User: How does this nanobody sit on its target, a DUF2288 domain-containing protein from Pseudomonadota?

Target: MTNPKEILRAKVNLETAQMQWREMQRYFASGAAIFVAPELDLVETAYQMSEDNAPLISQWMAAGQFGKVTDEQAQVWWDADAVLWAVVVSPWVLVQPAGDDN

Starting nanobody: QVQLVESGGGLVQAGDSLRLSCAASGRFFSLLTLGWFRQAPGKERERVASIGSFDGRTDYADSVKGRFTISRDNAKRTLYLQMNTLKPEDTAVYYCAAKDLRGDEYWGQGTQVTVSS

Expert: Every structure and binding effect here is computed from modelled interfaces, not measured. Numbering is sequential along each chain.

In CDR1, F28 rests against target M49 and W92, its backbone hydrogen-bonding to target D52. Binder R27 bonds to the target's S50 backbone, and binder L31 meets target M61 and F66. CDR2's F54 also touches M61. In CDR3, L101 lies against target I34, K68 and W92, with a backbone bond to K68, while R102 covers target G31 and W92. Framework N74 hydrogen-bonds to target S58, and framework R77 forms a salt bridge with D52. This design is the first template, the running best against which mutants are compared.

User: What does F28→Y/S30→D do?

Expert: It underperforms in silico. CDR1 gains a hydroxyl on the ring facing target M49 and W92, and a charge where serine grazed the helix around target I57. No reliable pose emerges to show which matters.

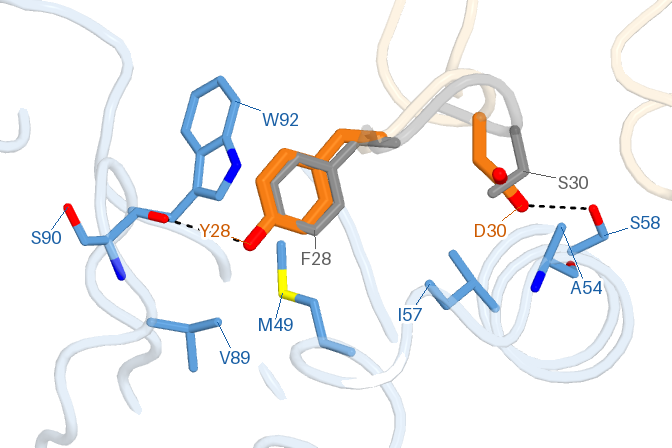
F28→Y/S30→D near target M49, I57 and W92, with old side chains gray, new ones orange and target residues blue. In every panel, a dashed line is a polar contact in that particular model; some don't hold up in repeat predictions, and the text doesn't count them.

User: And S30→L/L101→E?

Expert: Predicted affinity holds about level. The pose shifts: binder L30 reaches target I57 and M61, while E101 trades leucine's contacts for target P91. CDR2 gains contacts as binder N74 loses its bond, so gains and losses may cancel.

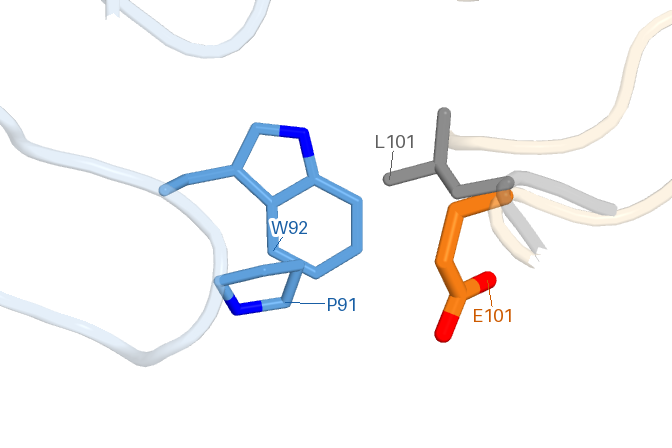
L101→E near target P91 and W92, with the old binder laid onto the new pose.

User: What about F54→L/E105→D?

Expert: Predicted affinity falls. The ring touching target M61 is removed, whereas CDR3's E105 had no stable contact. That suggests position 54, though the mutant cannot be placed reliably.

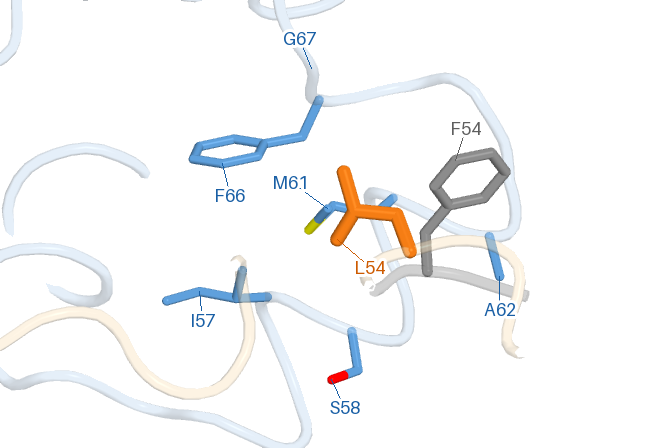
F54→L on the earlier pose, near target M61, F66 and G67.

User: L31→R/F54→V?

Expert: The pair is predicted to be deleterious. Both original side chains lean on target M61. Adding charge and shrinking the cover may suit this hydrophobic patch poorly, but the new pose is uncertain.

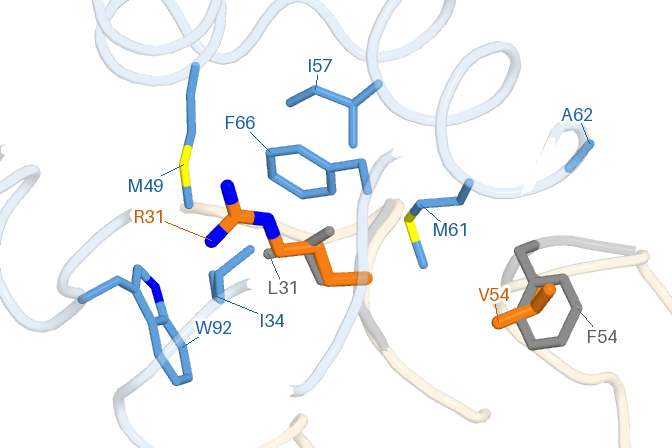
L31→R/F54→V on the earlier pose, near target M61, F66 and W92.

User: How does L31→I/L101→N fare?

Expert: It is predicted to be neutral. Binder I31, still hydrophobic, keeps target M61 and exchanges F66 for W92. Binder N101 touches target G31 and W92 but releases I34 and K68. Binder F54 picks up F66 and K68, perhaps compensating.

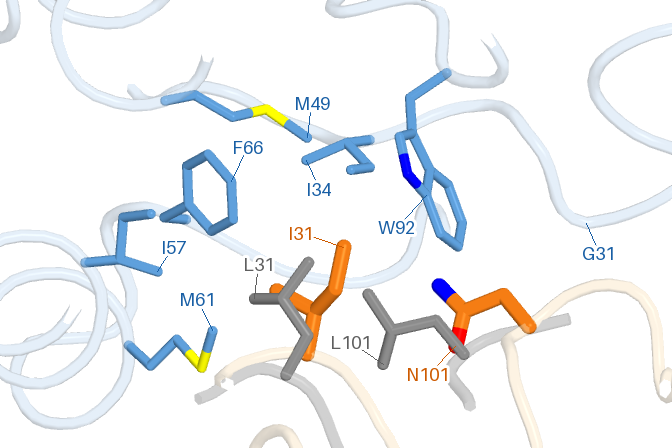
L31→I/L101→N near target G31, M61, F66 and W92.

User: And S53→R/L101→S?

Expert: Predicted affinity barely moves. In CDR2, serine only brushed target M61, while arginine reaches W92. Binder S101 retains just W92, and framework N74 loses its bond. Position 101 seems tolerant of polar residues.

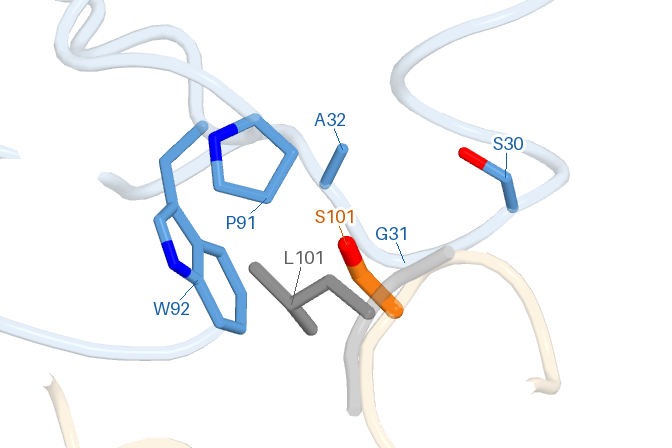
L101→S near target G31, P91 and W92, with the old binder laid onto the new pose.

User: R27→N/F54→L?

Expert: This mutant underperforms in silico. Shorter asparagine may miss the target's S50 backbone, and leucine may cover target M61 less well, but no dependable pose supports either inference.

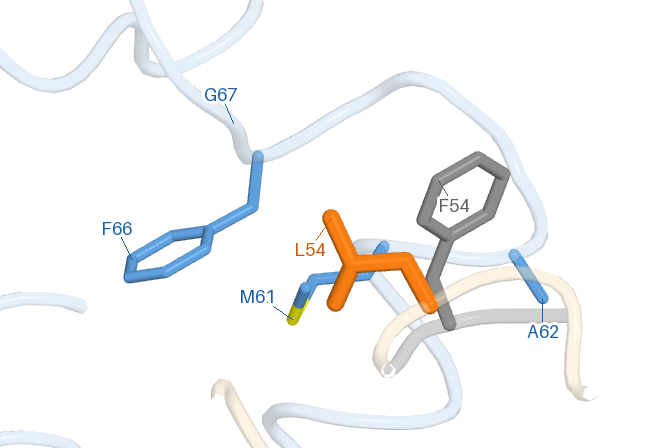
F54→L on the earlier pose, near target M61, A62 and F66.

User: What happens with F28→Y/R102→L?

Expert: Predicted affinity rises, and this becomes the template. Binder Y28 keeps phenylalanine's contacts. Binder L102 meets target A32, P91 and W92, a nonpolar surface that plausibly suits leucine, where arginine met G31 and W92. Elsewhere, binder F54 gains target K68, while binder L31 loses F66 and L101 loses I34. Neither substitution can be credited alone.

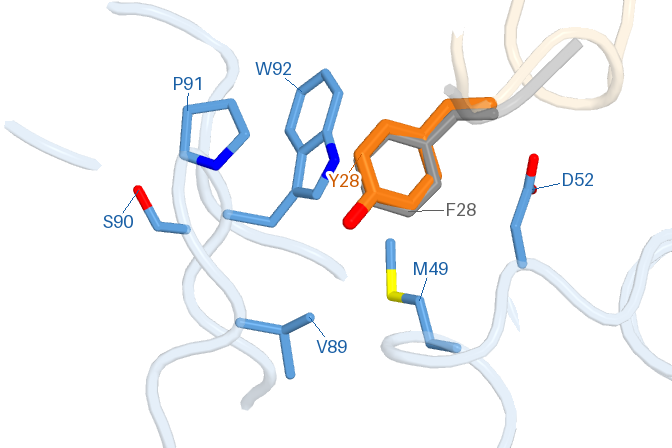
F28→Y near target M49, D52 and W92.

User: Y28→N/S30→T?

Expert: Predicted affinity falls sharply, and no convincing pose remains. Threonine is a modest change beside the target helix, so losing the ring against target M49 and W92 is the likelier cause.

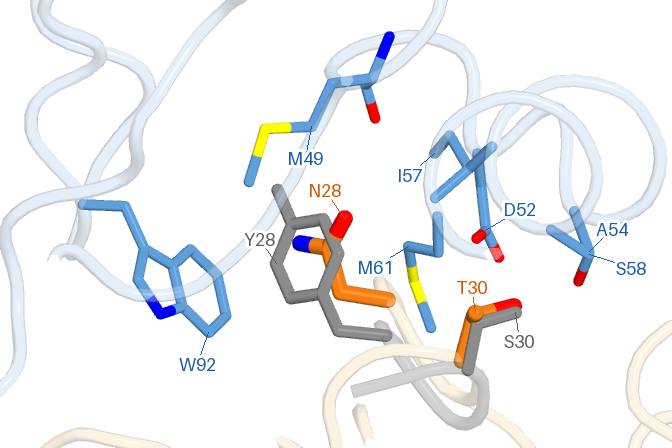
Y28→N/S30→T near target M49, I57 and W92.

User: How about Y28→I/F54→L?

Expert: It underperforms badly in silico. Two rings go, one from target M49 and W92, the other from target M61, G67 and K68. The pose is unresolved, but hydrophobicity alone seems insufficient.

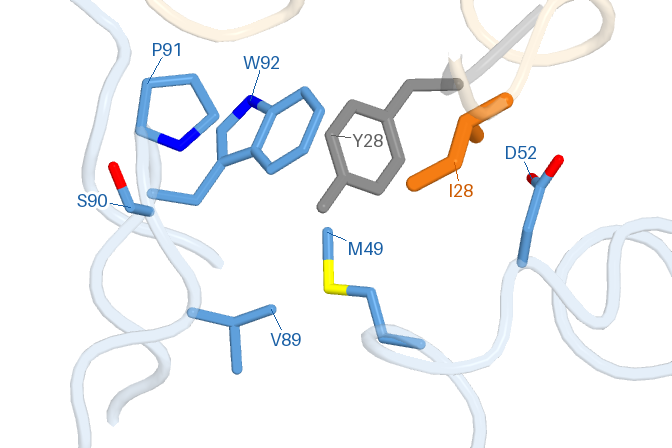
Y28→I near target M49, D52 and W92.

User: And S30→W/F54→V?

Expert: This is predicted to be strongly deleterious. Tryptophan may crowd the helix that serine skimmed, and valine may fall short of target M61, G67 and K68. No trustworthy pose settles it.

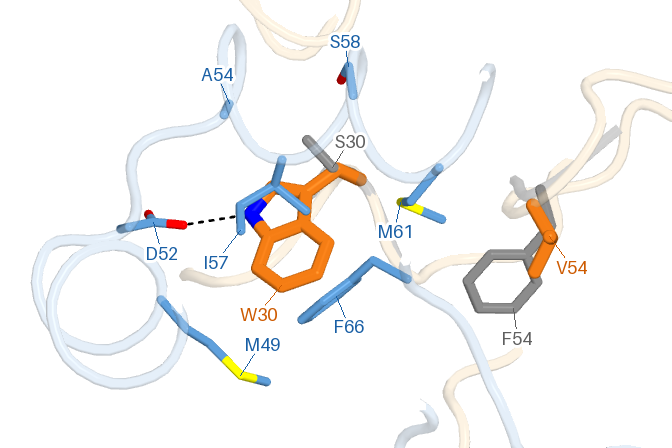
S30→W/F54→V near target A54, I57 and M61.

User: S53→Y/L101→F?

Expert: Predicted affinity drops steeply. Binder S53 scarcely reached target M61, and L101 rested on target W92. The larger rings may not fit together here, though their placement is uncertain.

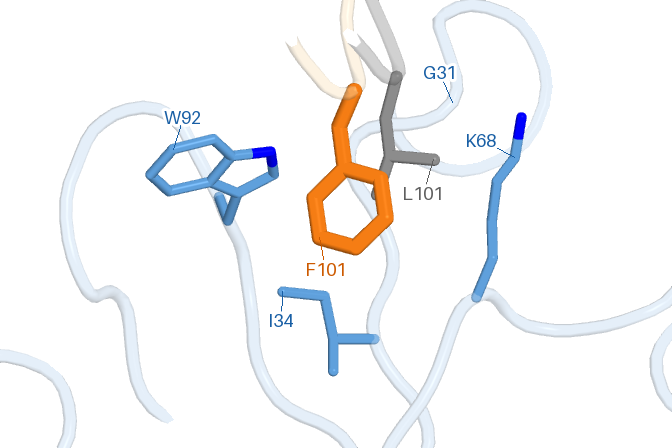
L101→F near target I34, K68 and W92.

User: What does S30→V/F54→Q do?

Expert: It outperforms the template by a wide margin in silico and replaces it. Binder V30 settles against target A54 and I57, which serine only grazed, suggesting that a compact nonpolar group fits this helix. Binder Q54 keeps target M61 and G67 but lets go of K68. Binder L31 gains target M61, and L102 gains target G31. Each substitution's share is unknown.

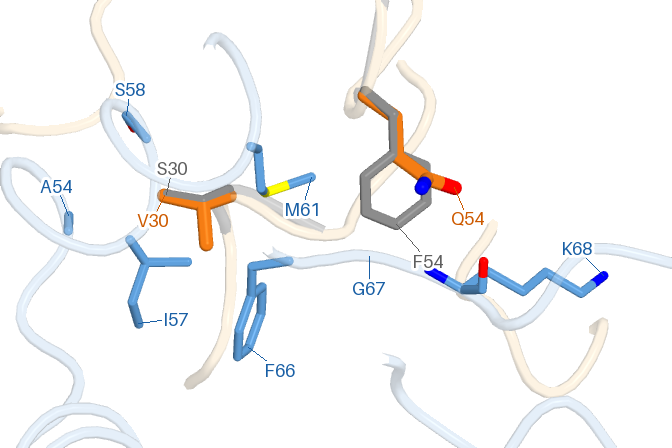
S30→V/F54→Q near target A54, I57, M61 and G67.

User: Y28→F/L31→E?

Expert: Predicted affinity falls a long way, leaving no reliable pose. Phenylalanine made tyrosine's contacts in the starting design, so suspicion rests on glutamate, which puts a charge where leucine met target M61 and W92.

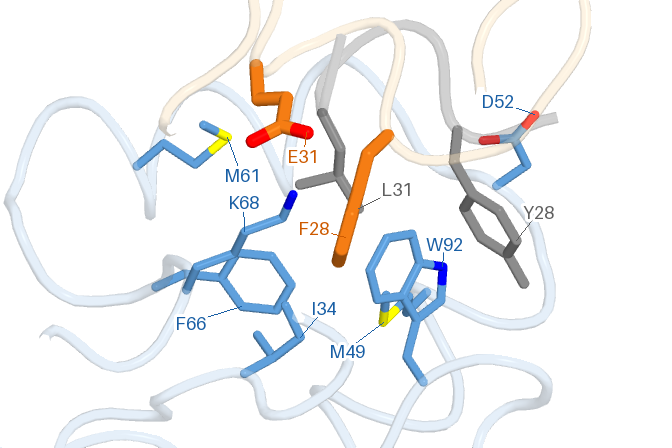
Y28→F/L31→E near target M49, M61 and W92.

User: And L101→F/L102→F?

Expert: The pair is predicted to be neutral, so both leucines stay. The rings keep the old contacts, with F101 adding target I34 and a backbone bond to K68, and F102 adding target S30. Binder Y28 also bonds to the target's M49 backbone. The contacts do not explain the lack of gain.

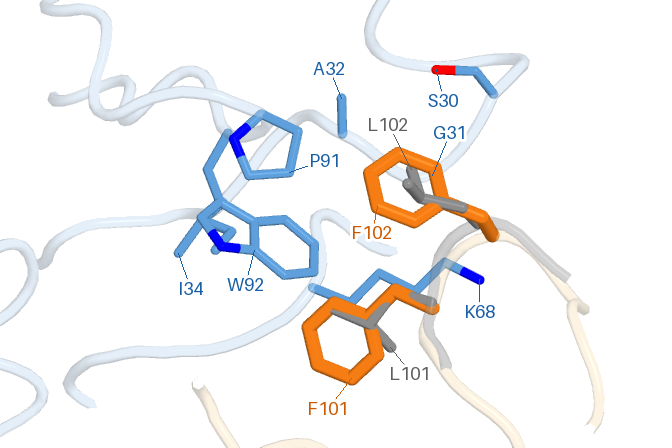
L101→F/L102→F near target I34, K68, P91 and W92.

User: What about Y28→S/L102→R?

Expert: It underperforms heavily in silico, with no settled pose. Serine cannot cover target M49 and W92 as a ring does, and arginine returns a charge to the patch around target P91. Both may contribute.

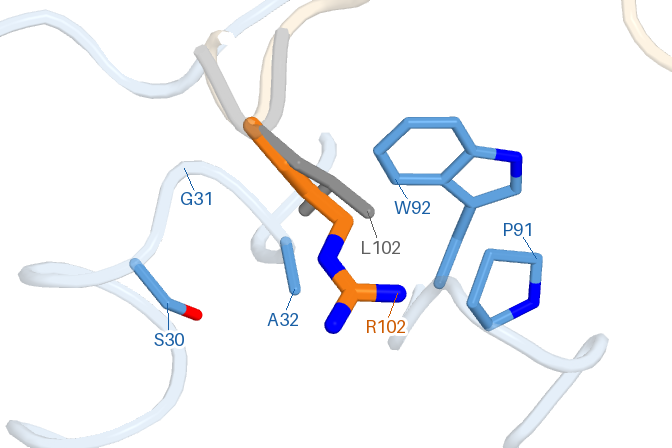
L102→R near target G31, A32, P91 and W92.

User: T33→D/S53→A?

Expert: It is predicted to be beneficial and becomes the template. CDR1 position 33 has no stable target contact before or after, and A53, like serine, only brushes target M61. Binder Q54, however, now hydrogen-bonds to the backbones of target M61 and F66, so the effect may be indirect, through loop positioning.

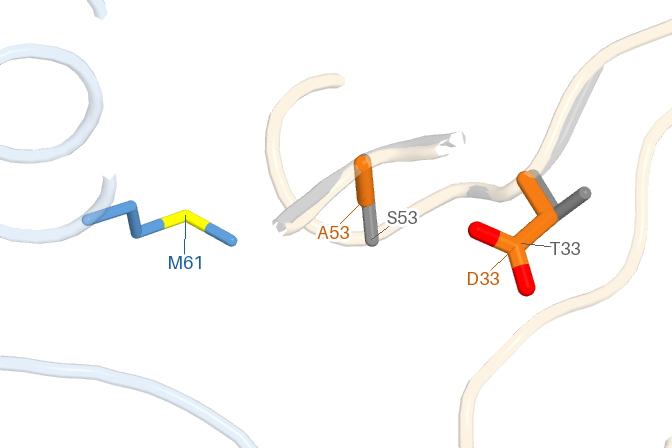
T33→D/S53→A with target M61.

User: Which design is best overall?

Expert: The one carrying F28→Y/S30→V/T33→D/S53→A/F54→Q/R102→L, which far outperforms the start in silico and has a confidently modelled interface.

Sequence: QVQLVESGGGLVQAGDSLRLSCAASGRYFVLLDLGWFRQAPGKERERVASIGAQDGRTDYADSVKGRFTISRDNAKRTLYLQMNTLKPEDTAVYYCAAKDLLGDEYWGQGTQVTVSS

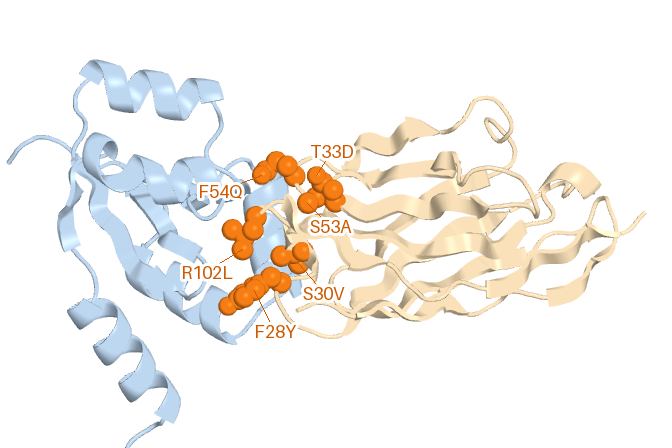
The final complex, with the target pale blue, the binder pale orange and substituted side chains as orange spheres.

User: What does this target want from a binder?

Expert: The predictions favor nonpolar cover around target W92: an aromatic ring at binder 28, which also meets target M49, leucine or isoleucine at 31, and leucine or phenylalanine at 102. Position 101 is more forgiving. Along the target helix, they favor compact valine at binder 30 and glutamine at 54, which bonds to the target backbone when accompanied by binder D33 and A53. Binder R27, N74 and R77 supply polar links to target S50, S58 and D52, respectively.

They disfavor mutants with no ring at 28, charge at 31, aspartate or tryptophan at 30, or leucine or valine at 54. Since every substitution comes paired, these single-position preferences remain inferences.